The target is a DUF5679 domain-containing protein from the Microgenomates group, and the sequence shown may be one domain of it. Its binding site combines a largely hydrophobic helix with neighbouring loops and strands. The binder is a nanobody (VHH).

Target sequence: MFKNIIAPVQAWLLLQGRCVGCGKSLSKGIRKKGKEEDTVTCKTCGRIFIFDKNKKIYRRAPLITRG

Starting nanobody: QVQLQESGGGLVQPGGSLRLSCAASGSTFIFNFMGWYRQDPGKGRELVALINKHGDPMYAGSVKGRFTISRDNAKNTVYLEMSSLKPEDTAVYYCNAIKMGYYDDGVSFWGQGTQVTVSS

The two are predicted to dock like this:
């Protein structure tokens, strides 16, 4: 059963610090620093990610905030 | 209809090399990602290597330094050059191509699998 299994690839990309849409490094993204979390925008495709400073992991910003 | 065609699998001795190829047909677009998974009998499926449409590769730790992924966007083809093969690399290798939507709604396409057996 291989259909619709993009979630593992997305998780793997996030562990590598990469944009889930284009695969470019988030270390080069536009970063808005916060106390416990940074907001990181991918320069290539505009996707927004949250970096948890304590756990040192990225996650995709909630899609419901897209308007 | 998108179809993925794998080739290059086979039987090799430990320390040997193989080159896998996977060509995509029926597509009018460049996939955001192409890559390889492998499935070992009695174990789960493992993502081996992934490459984005810009040619940036990513590897599982178990294959870093031994495997090289590349792609040719003009041919819609992804390659896996495998060297220094070990018995634990024995698996069915599946080609995968992903078209990503803007809201992370993507479509995944798979090949039929090609057997790689590393045994003396």
């Amino acid at each position: 059963m291989f259909k619709n299994i993009i979630a593992p690839v997305q998780a793997w990309l996030l562990l590598q610090g990469r944009c889930v849409g284009c695969g470019k490094s988030l270390s080069k993204g536009i970063r808005k620093k916060g106390k416990e979390e940074d907001t990181v925008t991918c320069k290539t495709c505009g996707r927004i990610f949250i970096f948890d400073k304590n756990k040192k992991i990225y996650r995709r910003a909630p899609l419901i905030t897209r308007g | 209809q998108v179809q993925l065609q794998e080739s290059g699998g086979g039987l090799v001795q430990p320390g040997g090399s193989l080159r896998l190829s996977c060509a995509a047909s029926g597509s009018t677009f460049i996939f955001n990602f192409m890559g390889w998974y492998r499935q070992d009998p009695g174990k789960g499926r493992e993502l081996v290597a992934l490459i984005n449409k810009h040619g940036d590769p990513m590897y599982a730790g178990s294959v870093k330094g031994r495997f090289t992924i590349s792609r040719d966007n003009a041919k819609n083809t992804v390659y896996l050059e495998m060297s220094s093969l070990k018995p634990e690399d024995t698996a069915v290798y599946y080609c995968n191509a992903i078209k990503m939507g803007y809201y992370d709604d993507g479509v995944s396409f798979w090949g039929q699998g090609t057997q790689v057996t590393v045994s003396s």

Numbering is sequential along each chain and follows no antibody scheme. The target's helix presents Ile6, Val9, Gln10, Trp12 and Leu13. Phe2 and Ile5 precede it, a loop including Arg18 to Lys24 follows it, and strands supply Arg47 and Arg60. All structures and binding effects here are computed, not measured.

## Variant 1: L50I

What does L50I in CDR2 do? Predicted binding is essentially unchanged, so the starting design remains the current lead. Leucine and isoleucine both rest against target Trp12 and Leu13, and binder Met58 gains contact with target Gln16. This hydrophobic patch seems to accept either branching pattern.

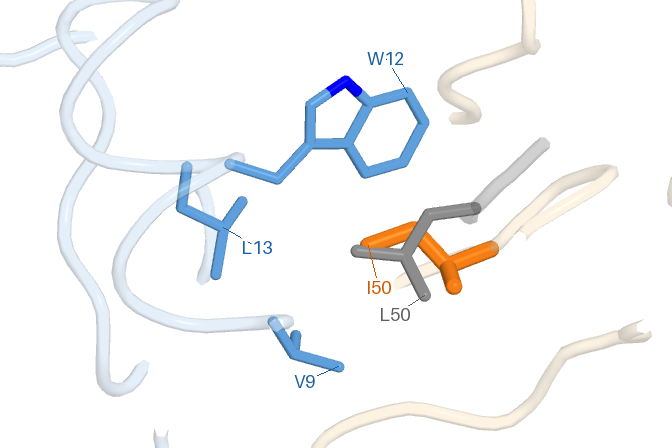
L50I beside target Val9, Trp12 and Leu13, with the old side chain gray, the new one orange and target residues blue. Each close-up shows one of several predicted models, with close polar atoms joined by dashes; a bond that most other predictions lack is treated as absent in the text.

## Variant 2: Y59S, G101E, Y103S

How does Y59S in CDR2 fare with G101E and Y103S in CDR3? The set is predicted to be neutral and is not kept. Binder position 59 still grazes target Trp12, and position 101 keeps its backbone hydrogen bond to target Arg47. Position 103 trades packing against target Arg66 for a backbone bond to Arg47.

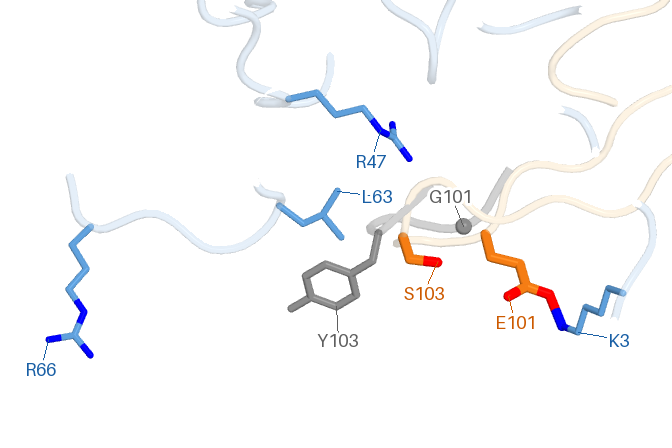
Y103S and G101E near target Arg47, Leu63 and Arg66.

## Variant 3: F33G, D56L, Y59F

What if F33G in CDR1 accompanies D56L and Y59F in CDR2? The variant ranks far worse and cannot be placed reliably on the target. In the current lead, binder Phe33 covers target Leu13 and Val20 through Gly23, while binder Asp56 forms a salt bridge with target Lys24. Removing either the ring or the charge could contribute.

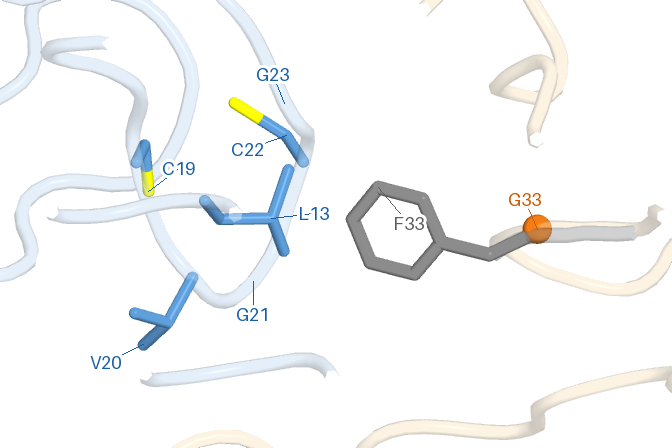
F33G overlaid on the earlier pose, near target Leu13 and Cys19 through Gly23.

## Variant 4: H54F

What follows from H54F in CDR2? Predicted affinity increases, and this becomes the current lead. Histidine lies against target Lys24, whereas phenylalanine reaches target Thr44 as well. A less polar ring plausibly suits the lysine's hydrocarbon stem and the threonine's methyl group.

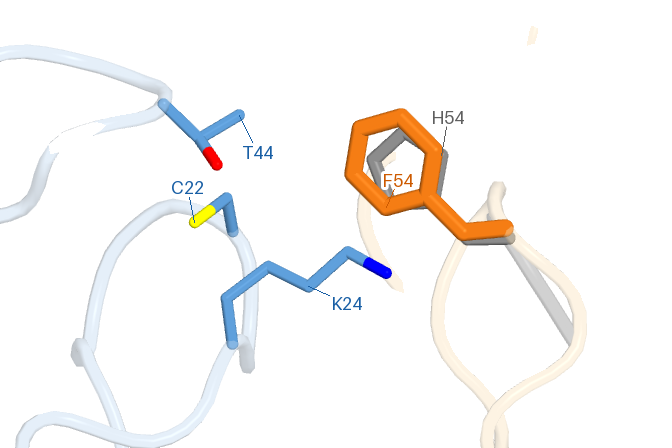
H54F beside target Cys22, Lys24 and Thr44.

## Variant 5: N52Y

How does CDR2 respond to N52Y? Predicted binding is reduced. Binder Asn52 hydrogen-bonds to the backbone of target Cys22, while tyrosine only packs there. Binder Phe54 also loses target Lys24 and Thr44, and binder Leu50 loses target Leu13, suggesting that the added bulk displaces its neighbours.

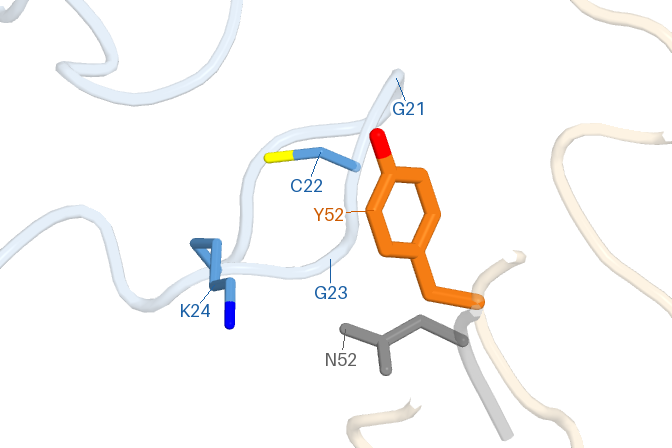
N52Y beside target Gly21 through Lys24.

## Variant 6: D56W, G101Y, S108V

What comes of D56W in CDR2 with G101Y and S108V in CDR3? Together they are predicted to be deleterious. Tryptophan touches target Lys24 but cannot keep the salt bridge, while binder position 101 retains its backbone bond to target Arg47. Binder Val108 settles against target Ile6, which binder Ile98 loses. No single edit can be blamed.

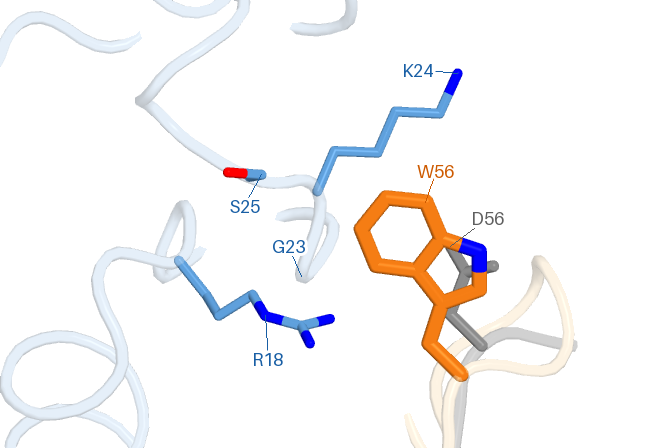
D56W near target Arg18, Gly23, Lys24 and Ser25.

## Variant 7: N52G

What happens when N52G removes a CDR2 side chain? The variant ranks better and becomes the current lead. Glycine gives up the hydrogen bond to target Cys22 and hardly touches it. However, binder Phe54 now reaches that cysteine, and binder Asp56 packs against target Gly23 and Lys24. Room for these neighbours to approach may be worth more than the bond.

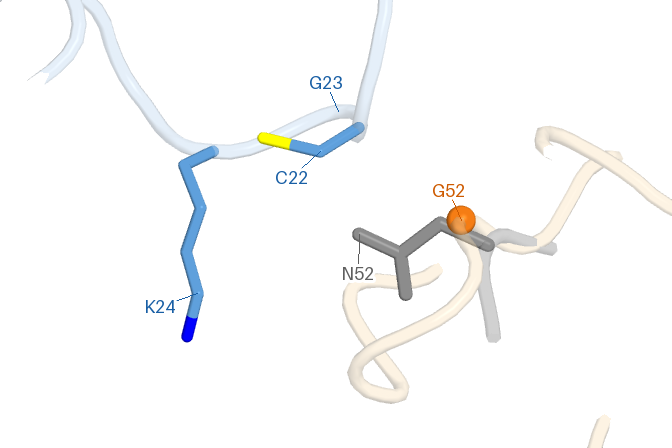
N52G beside target Cys22, Gly23 and Lys24.

## Variant 8: Y102R, D104G, S108D

How do Y102R, D104G and S108D in CDR3 compare? Predicted binding is improved, and all three enter the current lead. Binder Gly104 makes a backbone hydrogen bond to target Gln10, which aspartate only brushes, perhaps because glycine lets the loop bend more freely.

Binder position 108 stays against target Ile5. Position 102 loses its backbone bonds to target Arg47 and Arg60, and binder Tyr103 also leaves Arg60. These mixed changes do not reveal which edit is responsible.

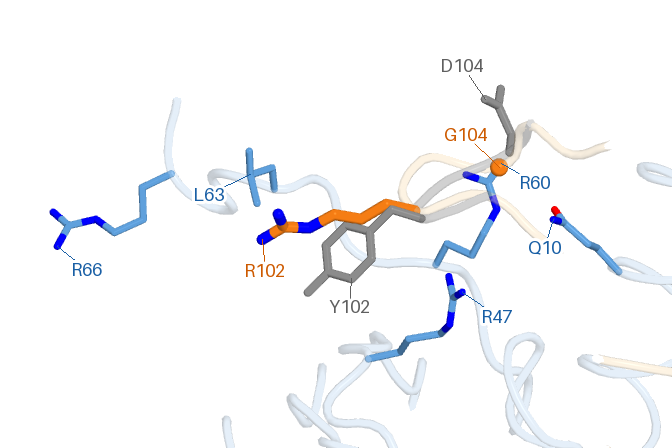
Y102R and D104G near target Gln10, Arg47 and Arg60.

## Variant 9: F33Y

What does the extra hydroxyl of F33Y do in CDR1? Predicted affinity decreases. Tyrosine keeps target Leu13, Val20 and Gly23 and hydrogen-bonds to the target backbone at Cys19 and Gly23, but stops packing against Gly21 and Cys22. Binder Asn32 and Lys53 gain contacts with that loop. The new bonds may not repay the cost of burying a polar group and altering the ring's fit.

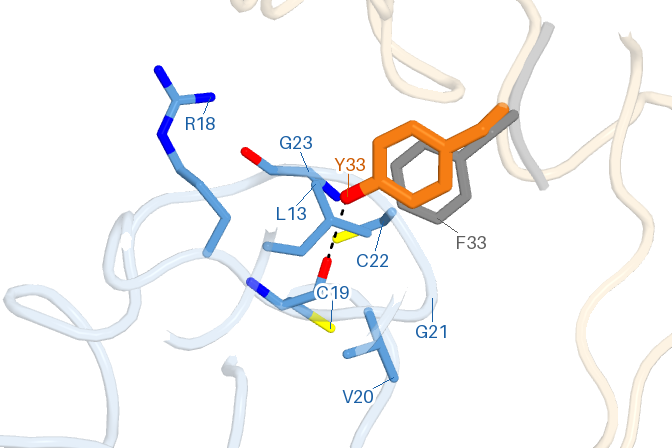
F33Y beside target Leu13 and Arg18 through Gly23.

## Variant 10: D105E

Does D105E in CDR3 make a difference? It ranks about the same and is not carried forward. Aspartate only skims target Ile6 and Gln10, and glutamate finds no lasting contact, as expected of a peripheral position. Binder Arg102 gains a backbone bond to target Arg47 without evident benefit.

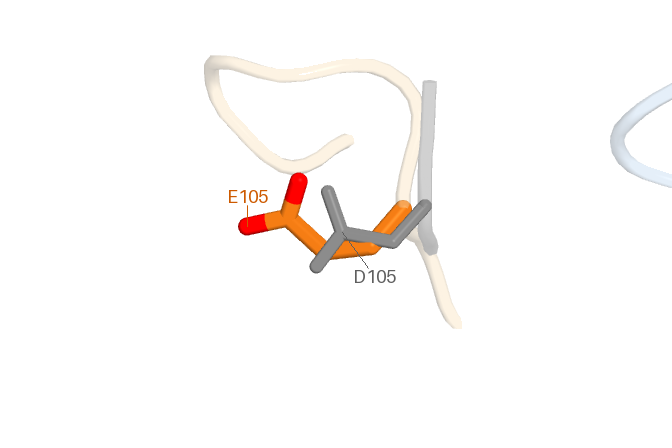
D105E, with no target residue close enough to be drawn.

## Variant 11: G52N, R102Y, D108S

What if G52N, R102Y and D108S restore three starting residues? Predicted binding is reduced. Binder Asn52 recovers its bond to target Cys22, but binder Phe54 loses that cysteine and binder Asp56 loses packing with target Lys24. Binder Tyr102 touches target Arg47 and Arg66 and bonds through its backbone to Arg60, while binder Ser108 only grazes target Ile5. Renewed crowding in CDR2 is one possible cause.

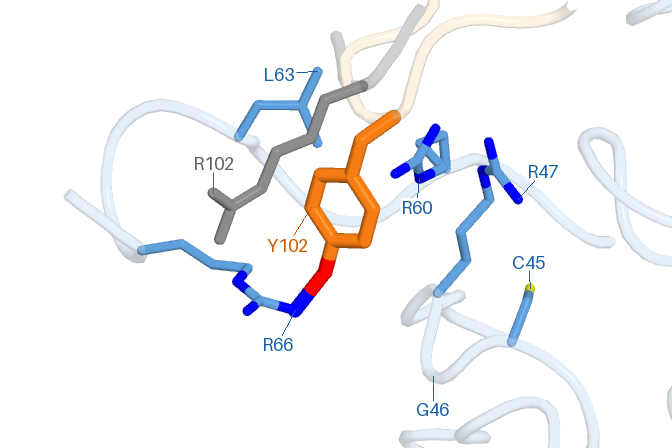
R102Y near target Arg47, Arg60, Leu63 and Arg66.

## Variant 12: D108Y

How does D108Y in CDR3 fare? Predicted affinity decreases sharply. Aspartate sits against target Ile5, whereas tyrosine contacts target Asn4, Ile6 and Val9. Binder Ile98 loses target Ile6, and framework residues Arg45 and Trp110 lose target Phe2. The large ring appears to make its contacts at the expense of existing packing.

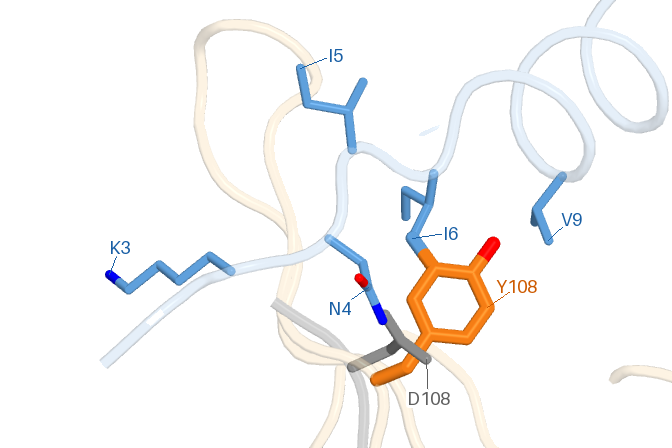
D108Y near target Lys3 through Ile6, and Val9.

## Variant 13: P57Q, G106L, D108H

What results from P57Q in CDR2 with G106L and D108H in CDR3? The variant ranks far worse. Binder position 57 remains marginal to target Arg18. Binder Leu106 reaches target Gln10, and position 108 shifts from target Ile5 to Val9.

Binder Ile98, Met100 and Gly101 lose their respective contacts with target Ile6, Gln10 and Arg47. New interactions, including a salt bridge from binder Asp56 to target Arg18, apparently cannot offset this rearrangement.

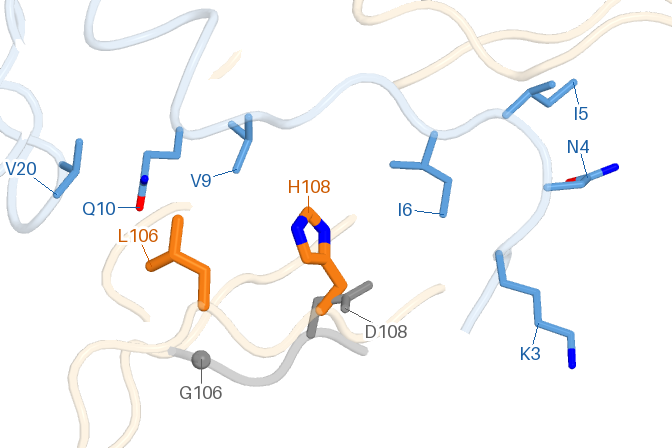
D108H and G106L near target Ile5, Ile6, Val9 and Gln10.

## Variant 14: G106L

What does G106L do alone? It is predicted to be strongly deleterious. Where glycine scarcely meets target Ile6, leucine presses against Ile6 and Gln10. Binder Ile98 loses target Ile6 and Val9, and binder Met100 moves from target Gln10 to Arg47. This edit is enough for a large setback, probably because glycine leaves other CDR3 side chains room to reach the helix.

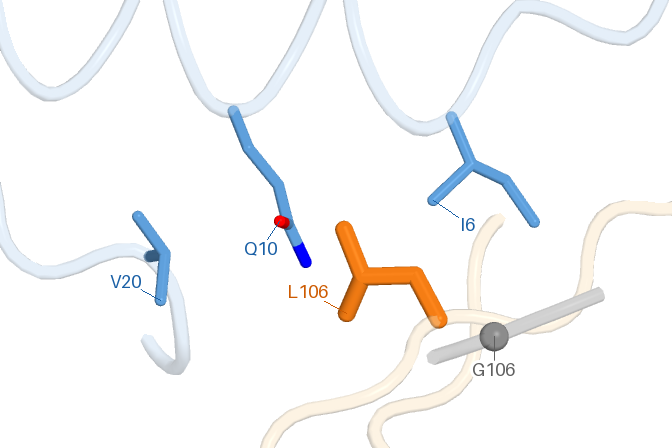
G106L beside target Ile6, Gln10 and Val20.

## Variant 15: F33L, I98F, Y103L

How do the hydrophobic edits F33L in CDR1 and I98F and Y103L in CDR3 perform? Predicted binding is greatly reduced, and no dependable bound arrangement emerges. The edits shrink the binder's cover over target Leu13 and Val20 through Gly23, enlarge the residue facing target Ile6 and Val9, and remove a ring beside target Leu63. Shape likely matters as well as hydrophobicity, though the effects cannot be separated.

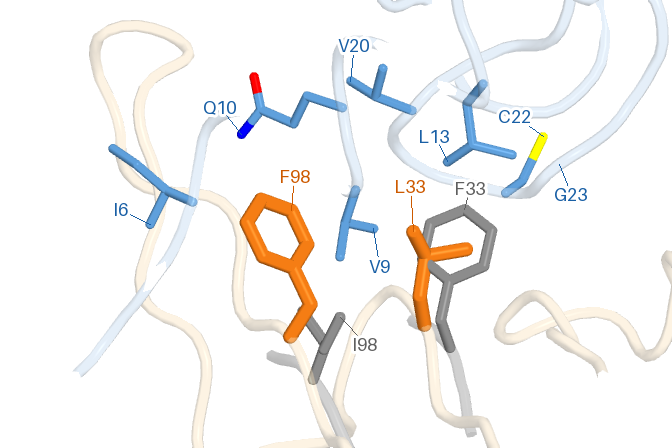
F33L and I98F near target Ile6, Val9, Leu13 and Val20.

## Variant 16: F33R, M58P, G101L

What about F33R, M58P and G101L, one in each CDR? The combination ranks far worse, with its placement uncertain. Arginine puts a charge where binder Phe33 meets target Leu13 and Val20. Proline removes the methionine lying against target Trp12, Leu13 and Arg18, and leucine may constrain the backbone that bonds to target Arg47. Any of these could contribute.

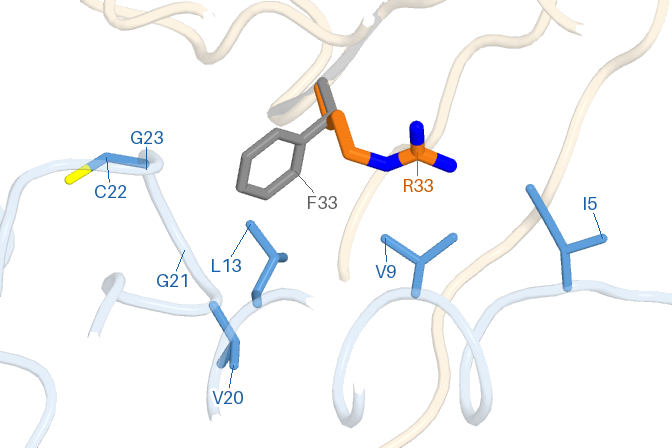
F33R overlaid on the earlier pose, near target Leu13 and Val20 through Gly23.

## Variant 17: N32D, L50F, P57L

Where does N32D in CDR1 lead when joined by L50F and P57L in CDR2? Predicted affinity decreases steeply. Binder position 32 loses its hydrogen bond to the backbone of target Gly21, and position 57 loses its faint contact with target Arg18. Binder Phe50 still meets target Trp12 and Leu13. Elsewhere, binder Met58 gains target Gln16, while binder Trp110 loses target Phe2. The missing bond and the bulkier ring are both plausible causes.

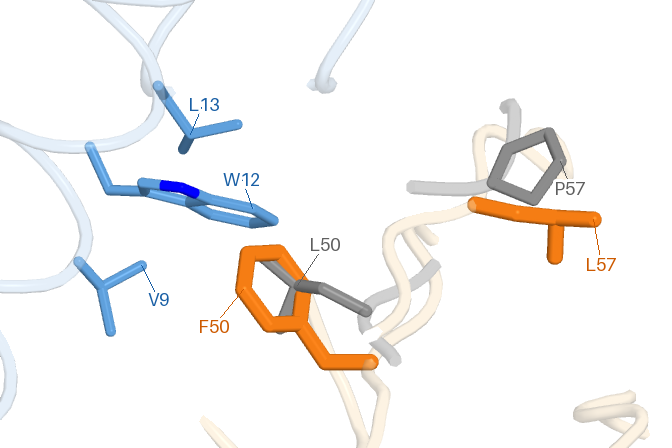
L50F and P57L, with target Val9, Trp12 and Leu13.

## Variant 18: L50E

What is the effect of L50E in CDR2? It is predicted to be highly deleterious, leaving no trustworthy model of the complex. Leucine lies against target Trp12 and Leu13, and neither offers a countercharge for glutamate. Stripping water from a carboxylate to bury it there is probably costly.

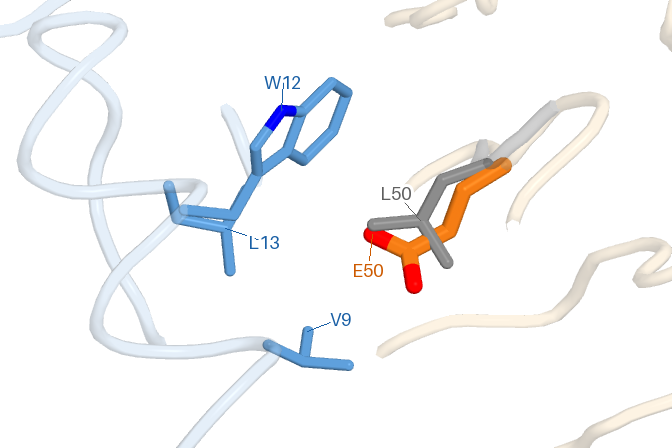
L50E overlaid on the earlier pose, beside target Val9, Trp12 and Leu13.

## Variant 19: F54Y, D56N, G104I

How do F54Y and D56N in CDR2 combine with G104I in CDR3? The variant ranks worse. Binder Tyr54 keeps target Cys22, Lys24 and Thr44, but binder Asn56 gives up the Lys24 salt bridge and touches target Gly23. Binder position 104 exchanges its bond to target Gln10 for packing against Arg60, and binder Tyr103 gains target Arg60 through Pro62. The lost polar interactions may outweigh the added packing.

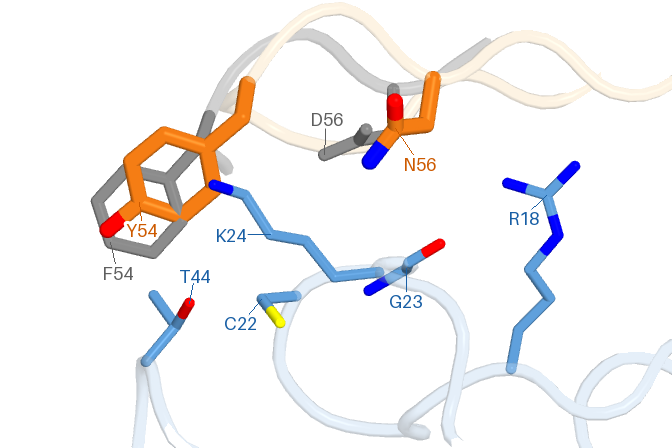
F54Y and D56N near target Cys22, Gly23, Lys24 and Thr44.

## The resulting design

The best design overall is variant 8, which carries N52G, H54F, Y102R, D104G and S108D. It ranks far better than the starting nanobody, and its interface is predicted with confidence.

Final sequence: QVQLQESGGGLVQPGGSLRLSCAASGSTFIFNFMGWYRQDPGKGRELVALIGKFGDPMYAGSVKGRFTISRDNAKNTVYLEMSSLKPEDTAVYYCNAIKMGRYGDGVDFWGQGTQVTVSS

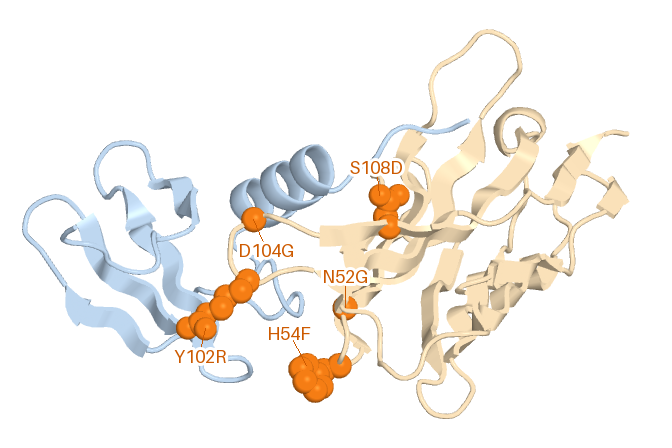
The whole final complex, with the target pale blue, the binder pale orange and side chains that differ from the start as orange spheres.

## What this target wants

The predictions favor closely fitted nonpolar side chains along the target's helix and the loop after it. Binder Phe33 covers target Leu13 and Val20 through Gly23, and leucine or isoleucine at binder position 50 suits target Trp12 and Leu13, alongside binder Met58. Binder Ile98 meets target Ile6 and Val9, while framework Trp110 covers target Phe2 and Ile5.

Around target Cys22 and Lys24, they favor binder Gly52 with Phe54. The best design also keeps the salt bridge from binder Asp56 to target Lys24 and the bond from binder Asn32 to target Gly21, although neither is tested alone. In CDR3, binder Arg102, Gly104 and Asp108 are favored as a group, and the backbones of binder Gly101 and Gly104 engage target Arg47 and Gln10, respectively.

The predictions argue against a negative charge at binder position 50, a hydroxyl on the ring at 33, and bulky side chains at 52, 106 or 108. Against this target, a new contact tends to be a poor trade when it displaces a neighbour that already fits.